The target is a molecular chaperone from Escherichia.

Target sequence: MEDIIDNVCKILDVPSIDPDEQGIVFDDDVLIYIERDSDTVGLFSPFCALPENINDIIYALSLNYSDKVYLTTDNEGGSLIARLDLSTIYEYEDISAHVEYFVMRVRWLKEIFARRMLGGGI

Starting minibinder sequence: MRRRPVIVIDLKGDDARRYIAELREQREETQRAAEETGDRESGAIAIANIDADIGFLERELRRRQ

Here is the predicted structure of the unmutated complex.
Amino acid sequence: MEDIIDNVCKILDVPSIDPDEQGIVFDDDVLIYIERDSDTVGLFSPFCALPENINDIIYALSLNYSDKVYLTTDNEGGSLIARLDLSTIYEYEDISAHVEYFVMRVRWLKEIFARRMLGGGI
Amino acid sequence: MRRRPVIVIDLKGDDARRYIAELREQREETQRAAEETGDRESGAIAIANIDADIGFLERELRRRQ
């Protein structure tokens, strides 16, 4: 468990002294948190405000069908959150690839959902 | 993997409030740049993402009180 957190922090080039209390910003556009529970370690990132259009919420749920990055709301239902479970990954190179994929996926989600929510502003 | 500057934000205290202030400044700059270049779509996408980040951080600060 702590080895996974240390490896994630090393990959992200950040201190591991309180990783679940820290947000980490990539390239000024992707904010990532390390989520830790007694049995799980994962990444999460808010990527947009909760859509007002139900079709965008259904679309978000449909993305959960076939991808390892899964989508939820935050506690208050104000944001959509991307999540990736890292608990079963033990090799440094495998962790690095998953983190890289997560950042890429979040960036894509931010663009897609911003475009969908701005479509009414044409 | 791209190696870019990474900013660490402590969500318990003034770091989050300071980052929100930086996002608000970035939002104003993005809006000005979009008006100057005429690229409204890219500007609107960037502003929507900045507003979402501010909203999330403000809700997190309230939750942690």

All structures and binding effects described here are computed, not measured.

How does the starting binder respond to p.Arg59Lys, in its second helix?

Result: The calculation disfavors this mutant. Arg59 forms a salt bridge with target Asp74 and hydrogen bonds to Ser79 and the Gly78 backbone. With lysine, the binder cannot be placed reliably, suggesting that the site needs arginine's branched hydrogen-bonding group as well as its charge. The starting sequence remains the working design.

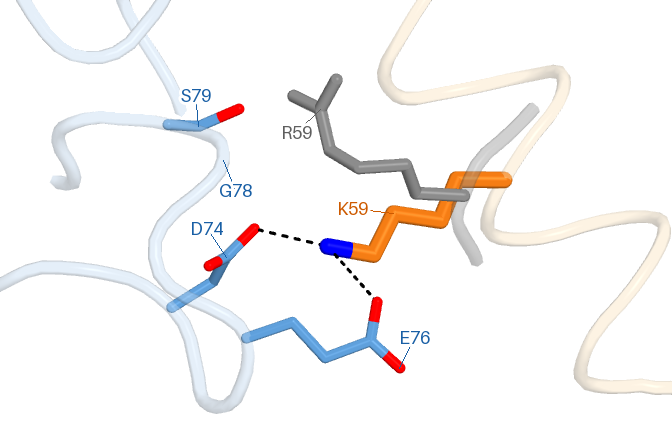
Binder p.Arg59Lys near target Asp74, Gly78 and Ser79, with the old side chain gray, the new one orange and target residues blue. The close-ups each come from a single predicted structure, whose polar contacts are dashed; the text counts only contacts that most of the models share.

What does p.Ile7Tyr do in the binder's strand?

Result: The prediction is essentially unchanged. Tyrosine keeps the backbone hydrogen bond to target Val25 and adds packing against it, while binder Met1 loses contacts. Backbone pairing may matter more here than the side chain. Ile7 stays.

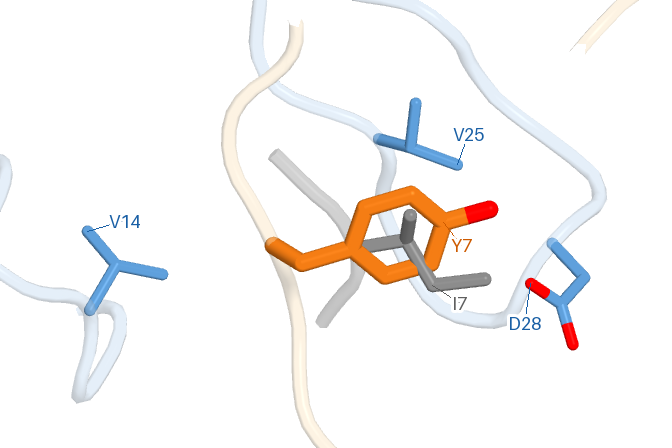
Binder p.Ile7Tyr with target Val14, Val25 and Asp28.

What about p.Leu11Val + p.Ala48Glu, just after the strand and in the second helix?

Result: The pair is neutral and is not kept. Position 11 trades a backbone bond to target Glu21 and contact with Tyr33 for contact with Ile24. Binder Glu48 rests against target Ala114, which alanine only grazes. Their separate effects are unknown.

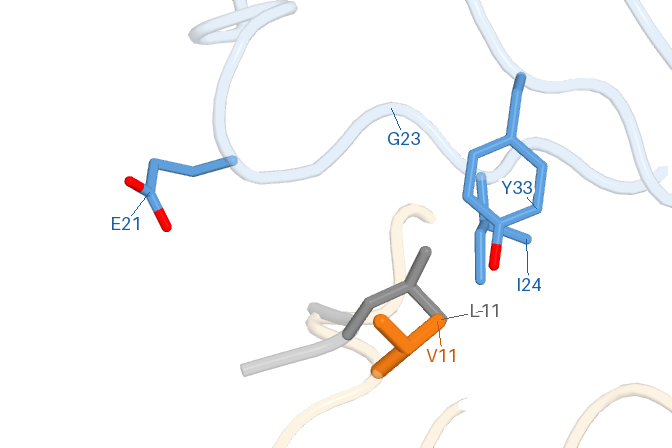
Binder p.Leu11Val with target Glu21, Ile24 and Tyr33.

Does p.Arg2Asp, a charge reversal in the N-terminal loop, matter?

Result: It makes little computed difference, and Arg2 stays. Arginine only brushes target Asp27 and aspartate finds no lasting partner, so this position seems peripheral.

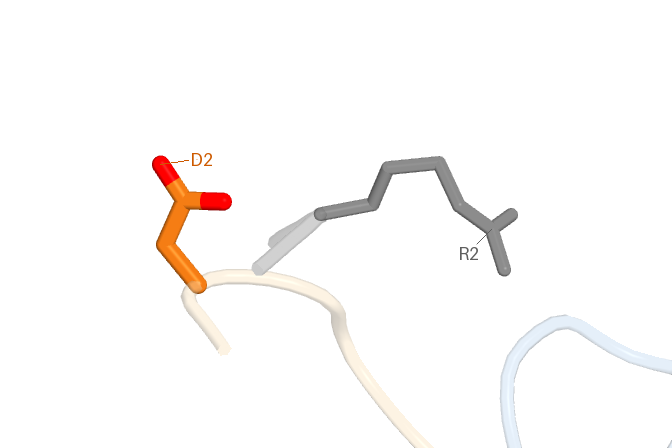
Binder p.Arg2Asp, with the old binder overlaid on the new pose.

How does p.Leu57Lys fare in the second helix?

Result: It is strongly disfavored. Leu57 lies against target Leu31, whereas the mutant has no dependable predicted pose. A charge is probably costly at this hydrophobic contact.

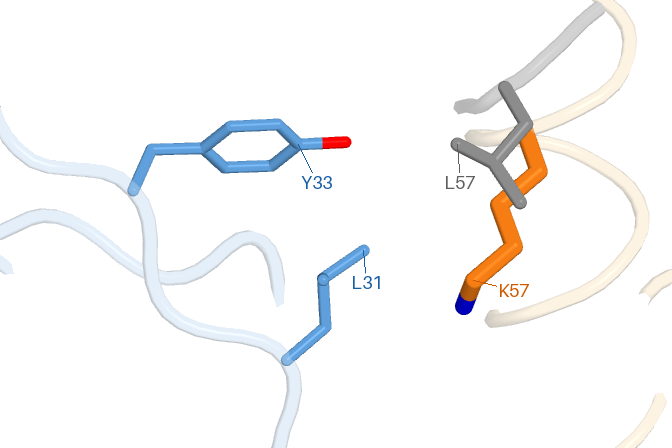
Binder p.Leu57Lys with target Leu31 and Tyr33.

What follows from p.Pro5Arg + p.Leu11Asn, in the loops flanking the strand?

Result: The calculation favors this mutant, which becomes the working design. Pro5 hardly reaches the target, but Arg5 makes a backbone hydrogen bond with target Val25 and a salt bridge with Asp28. Unlike proline, arginine has a backbone NH available for pairing. Binder Asn11 gives up leucine's contacts with target Glu21 and Tyr33 and has no steady replacement in this model. Arg5 is the more obvious explanation, but neither substitution is tested alone.

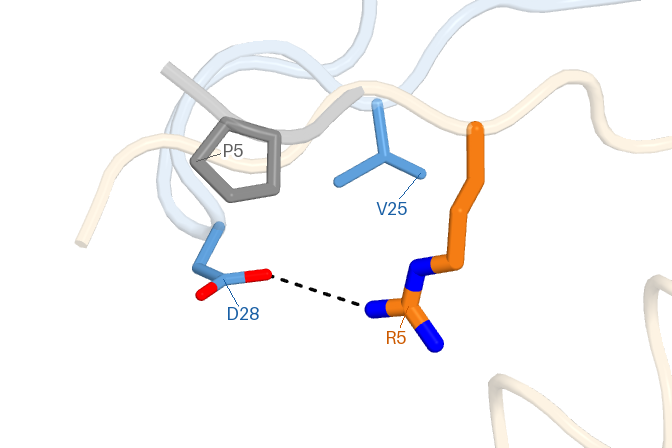
Binder p.Pro5Arg with target Val25 and Asp28, the old binder overlaid on the new pose.

What happens with p.Arg3Leu in the N-terminal loop?

Result: The substitution is disfavored. Leucine preserves backbone bonding to target Asp27 but loses the salt bridge to Asp28, suggesting that positive charge here suits this acidic target loop.

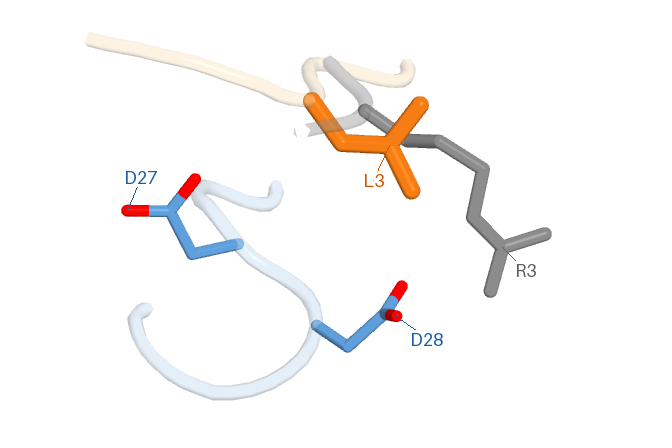
Binder p.Arg3Leu with target Asp27 and Asp28.

How does the strand take p.Val6Thr?

Result: This mutant is favored and becomes the working design. Val6 touches target Val14 and Gln22, while Thr6 touches Val14 and Phe26 and hydrogen bonds to the Asp27 backbone. Threonine resembles valine in shape but carries a hydroxyl, which plausibly suits a site offering both nonpolar groups and exposed backbone. Binder Arg4 and Arg5 also gain hydrogen bonds to the backbone of the acidic loop.

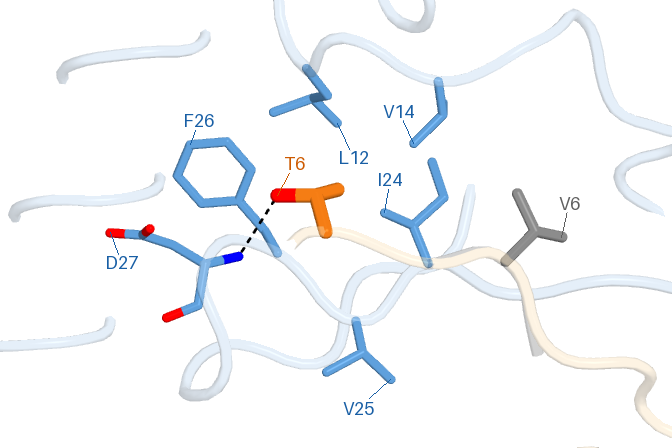
Binder p.Val6Thr with target Val14, Phe26 and Asp27, the old binder overlaid on the new pose.

What is the effect of p.Tyr19Met in the first helix?

Result: The calculation strongly disfavors it. Tyr19 sits against target Val25, but methionine meets Phe26 instead. The binder shifts, and its Ile7 now pairs with target Ile24. The aromatic ring may help hold the strand in register.

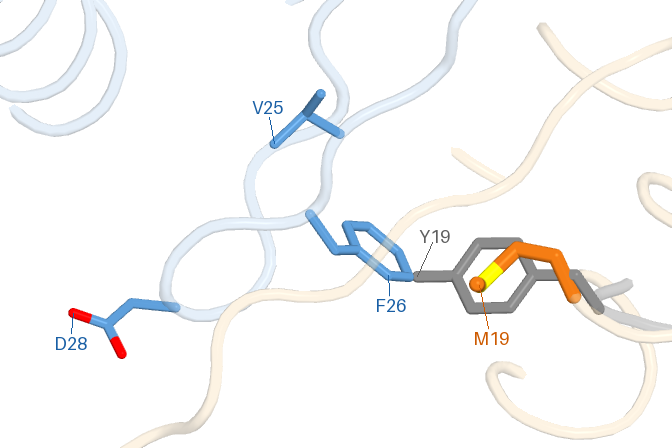
Binder p.Tyr19Met with target Val25, Phe26 and Asp28.

And p.Arg4Lys, back in the N-terminal loop?

Result: Lysine is disfavored. Arg4 engages target Asp27 through packing, a salt bridge and a hydrogen bond to its backbone, despite lying near the like-charged Arg107. Lys4 turns to target Ile11, Ile24 and Phe26. Charge alone apparently does not keep this residue on Asp27.

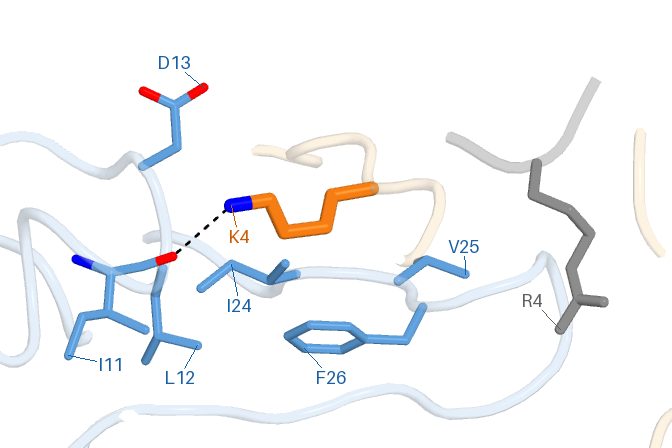
Binder p.Arg4Lys with target Ile11, Ile24 and Phe26, the old binder overlaid on the new pose.

What does p.Leu57His do to the second helix's fit?

Result: It is disfavored by a wide margin. Histidine still contacts target Leu31, although binder Arg4 loses contacts with target Asp27. The local contacts do not explain so large a drop, but together with the lysine mutant it suggests that position 57 needs a nonpolar side chain.

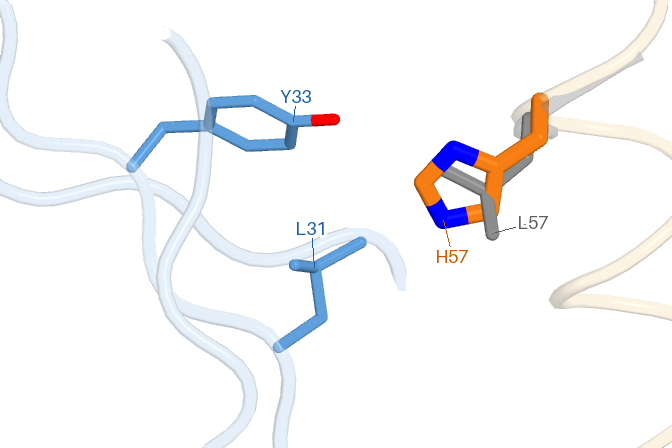
Binder p.Leu57His with target Leu31 and Tyr33.

How does p.Arg5Phe fare, just before the strand?

Result: The calculation disfavors it. Phenylalanine keeps the backbone bond to target Asp27, but merely leans on Asp28 where arginine makes a salt bridge and hydrogen bonds. An aromatic ring is probably a poor partner for that carboxylate.

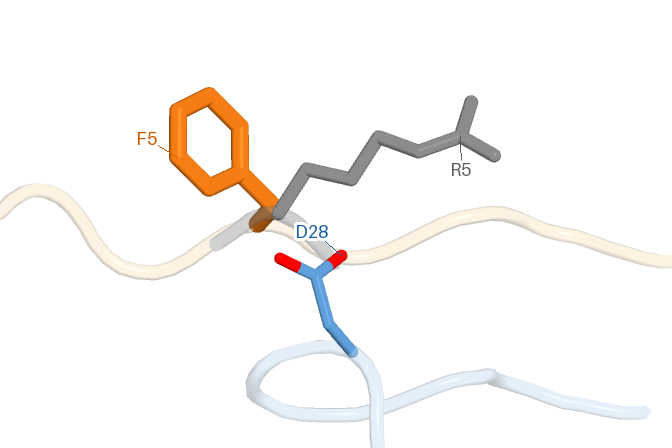
Binder p.Arg5Phe with target Asp28.

What comes of p.Asp53Glu in the second helix?

Result: This mutant is strongly disfavored. Asp53 forms a salt bridge with target Lys110. Glutamate loses it and touches target Leu31, and the pose shifts. Since the charge is unchanged, the extra methylene likely spoils the geometry.

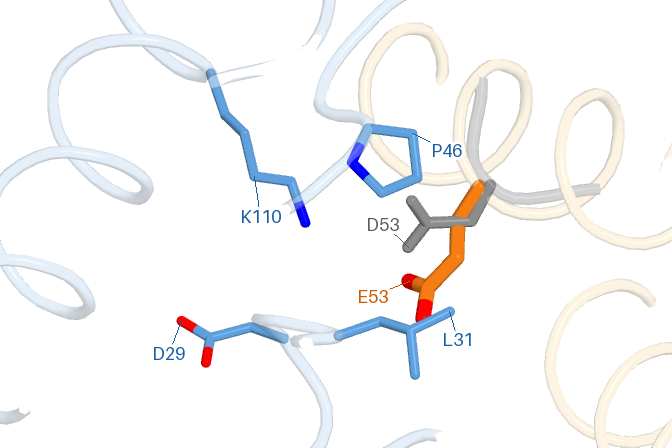
Binder p.Asp53Glu with target Leu31, Pro46 and Lys110.

How does the N-terminal loop respond to p.Arg4Ser?

Result: Serine is neither favored nor disfavored, so Arg4 stays. Ser4 still touches and hydrogen bonds to target Asp27. It gives up the salt bridge but also avoids the like charge of target Arg107, effects that may cancel. Set beside lysine, this suggests that holding Asp27 matters more than being positive.

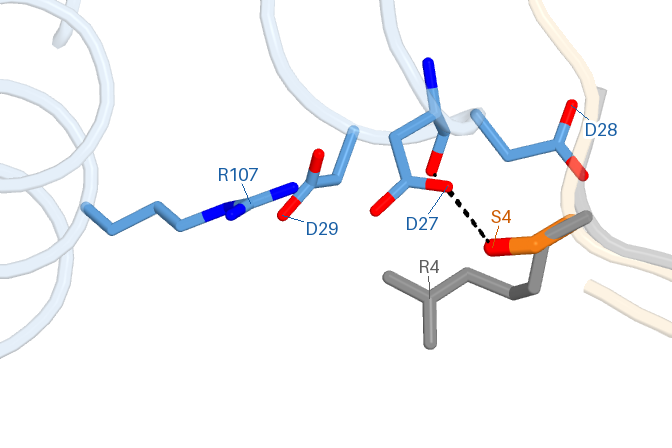
Binder p.Arg4Ser with target Asp27, Asp28 and Arg107.

What about p.Arg59Glu in the second helix?

Result: The calculation heavily disfavors it. Arginine's network with target Asp74, Gly78 and Ser79 gives way to a complex too uncertain to interpret. Repulsion from Asp74 is a plausible cost on top of losing arginine's hydrogen bonds.

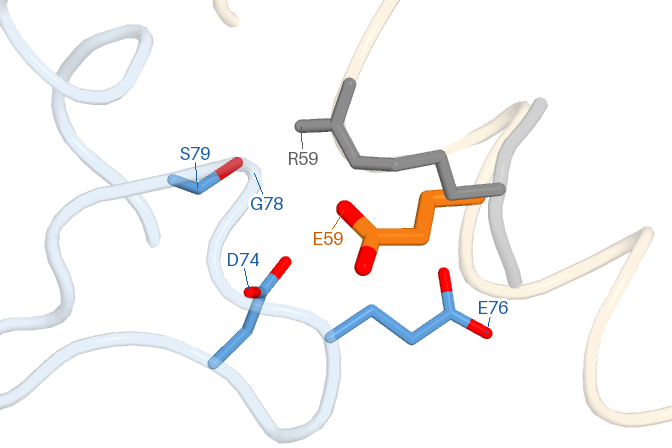
Binder p.Arg59Glu with target Asp74, Glu76 and Ser79, the mutant overlaid on the earlier pose.

What does p.Glu60Gln do in the same helix?

Result: It is favored and joins the working design. Glu60 has no consistent target partner, whereas Gln60 packs against target Tyr33 and hydrogen bonds to it. A neutral amide can both donate and accept hydrogen bonds, and is probably easier to shield from water than a carboxylate.

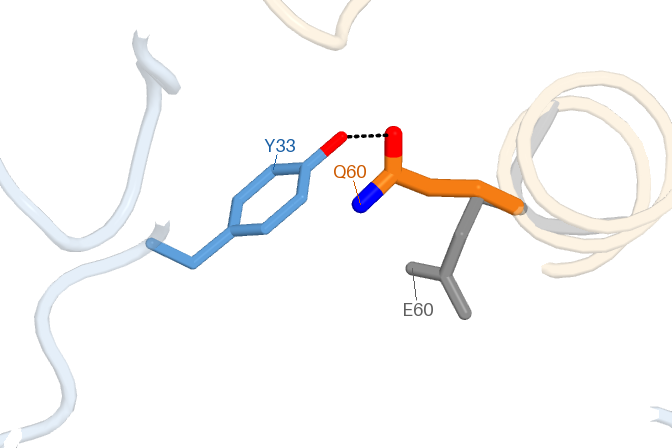
Binder p.Glu60Gln with target Tyr33.

Which design comes out best overall?

It carries p.Pro5Arg + p.Val6Thr + p.Leu11Asn + p.Glu60Gln. The calculation strongly favors it over the start and predicts its interface with confidence.

Final sequence: MRRRRTIVIDNKGDDARRYIAELREQREETQRAAEETGDRESGAIAIANIDADIGFLERQLRRRQ

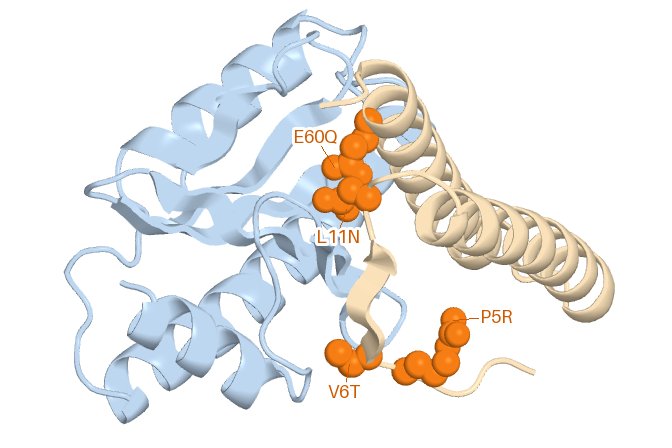
The final complex, with the target pale blue, the binder pale orange and side chains that differ from the start as orange spheres.

What does this target want from a binder?

The predictions favor a strand whose Ile7 and Ile9 pair through their backbones with target Val25 and Gly23, supported by aromatic binder Tyr19. Beside target Asp27 and Asp28, they favor arginine at binder positions 3 and 5, threonine at 6, and a residue at 4 that hydrogen bonds to Asp27. In the final model, binder Asn11 also bonds to the backbones of target Glu21 and Gly23, though its own contribution is untested.

Along the binder's second helix, the predictions favor short, acidic Asp53 facing target Lys110, nonpolar Leu57 on Leu31, Arg59 at Asp74, and neutral Gln60 on Tyr33. Binder Glu41, Ile45 and Phe56 also make modelled contacts, but are never varied.

The changes to avoid, by these calculations, are polar residues at binder position 57, hydrophobic replacements at 3 and 5, methionine at 19 and an acid at 59. Even swaps that conserve charge are disfavored at 4, 53 and 59, where side-chain length and shape also appear to count.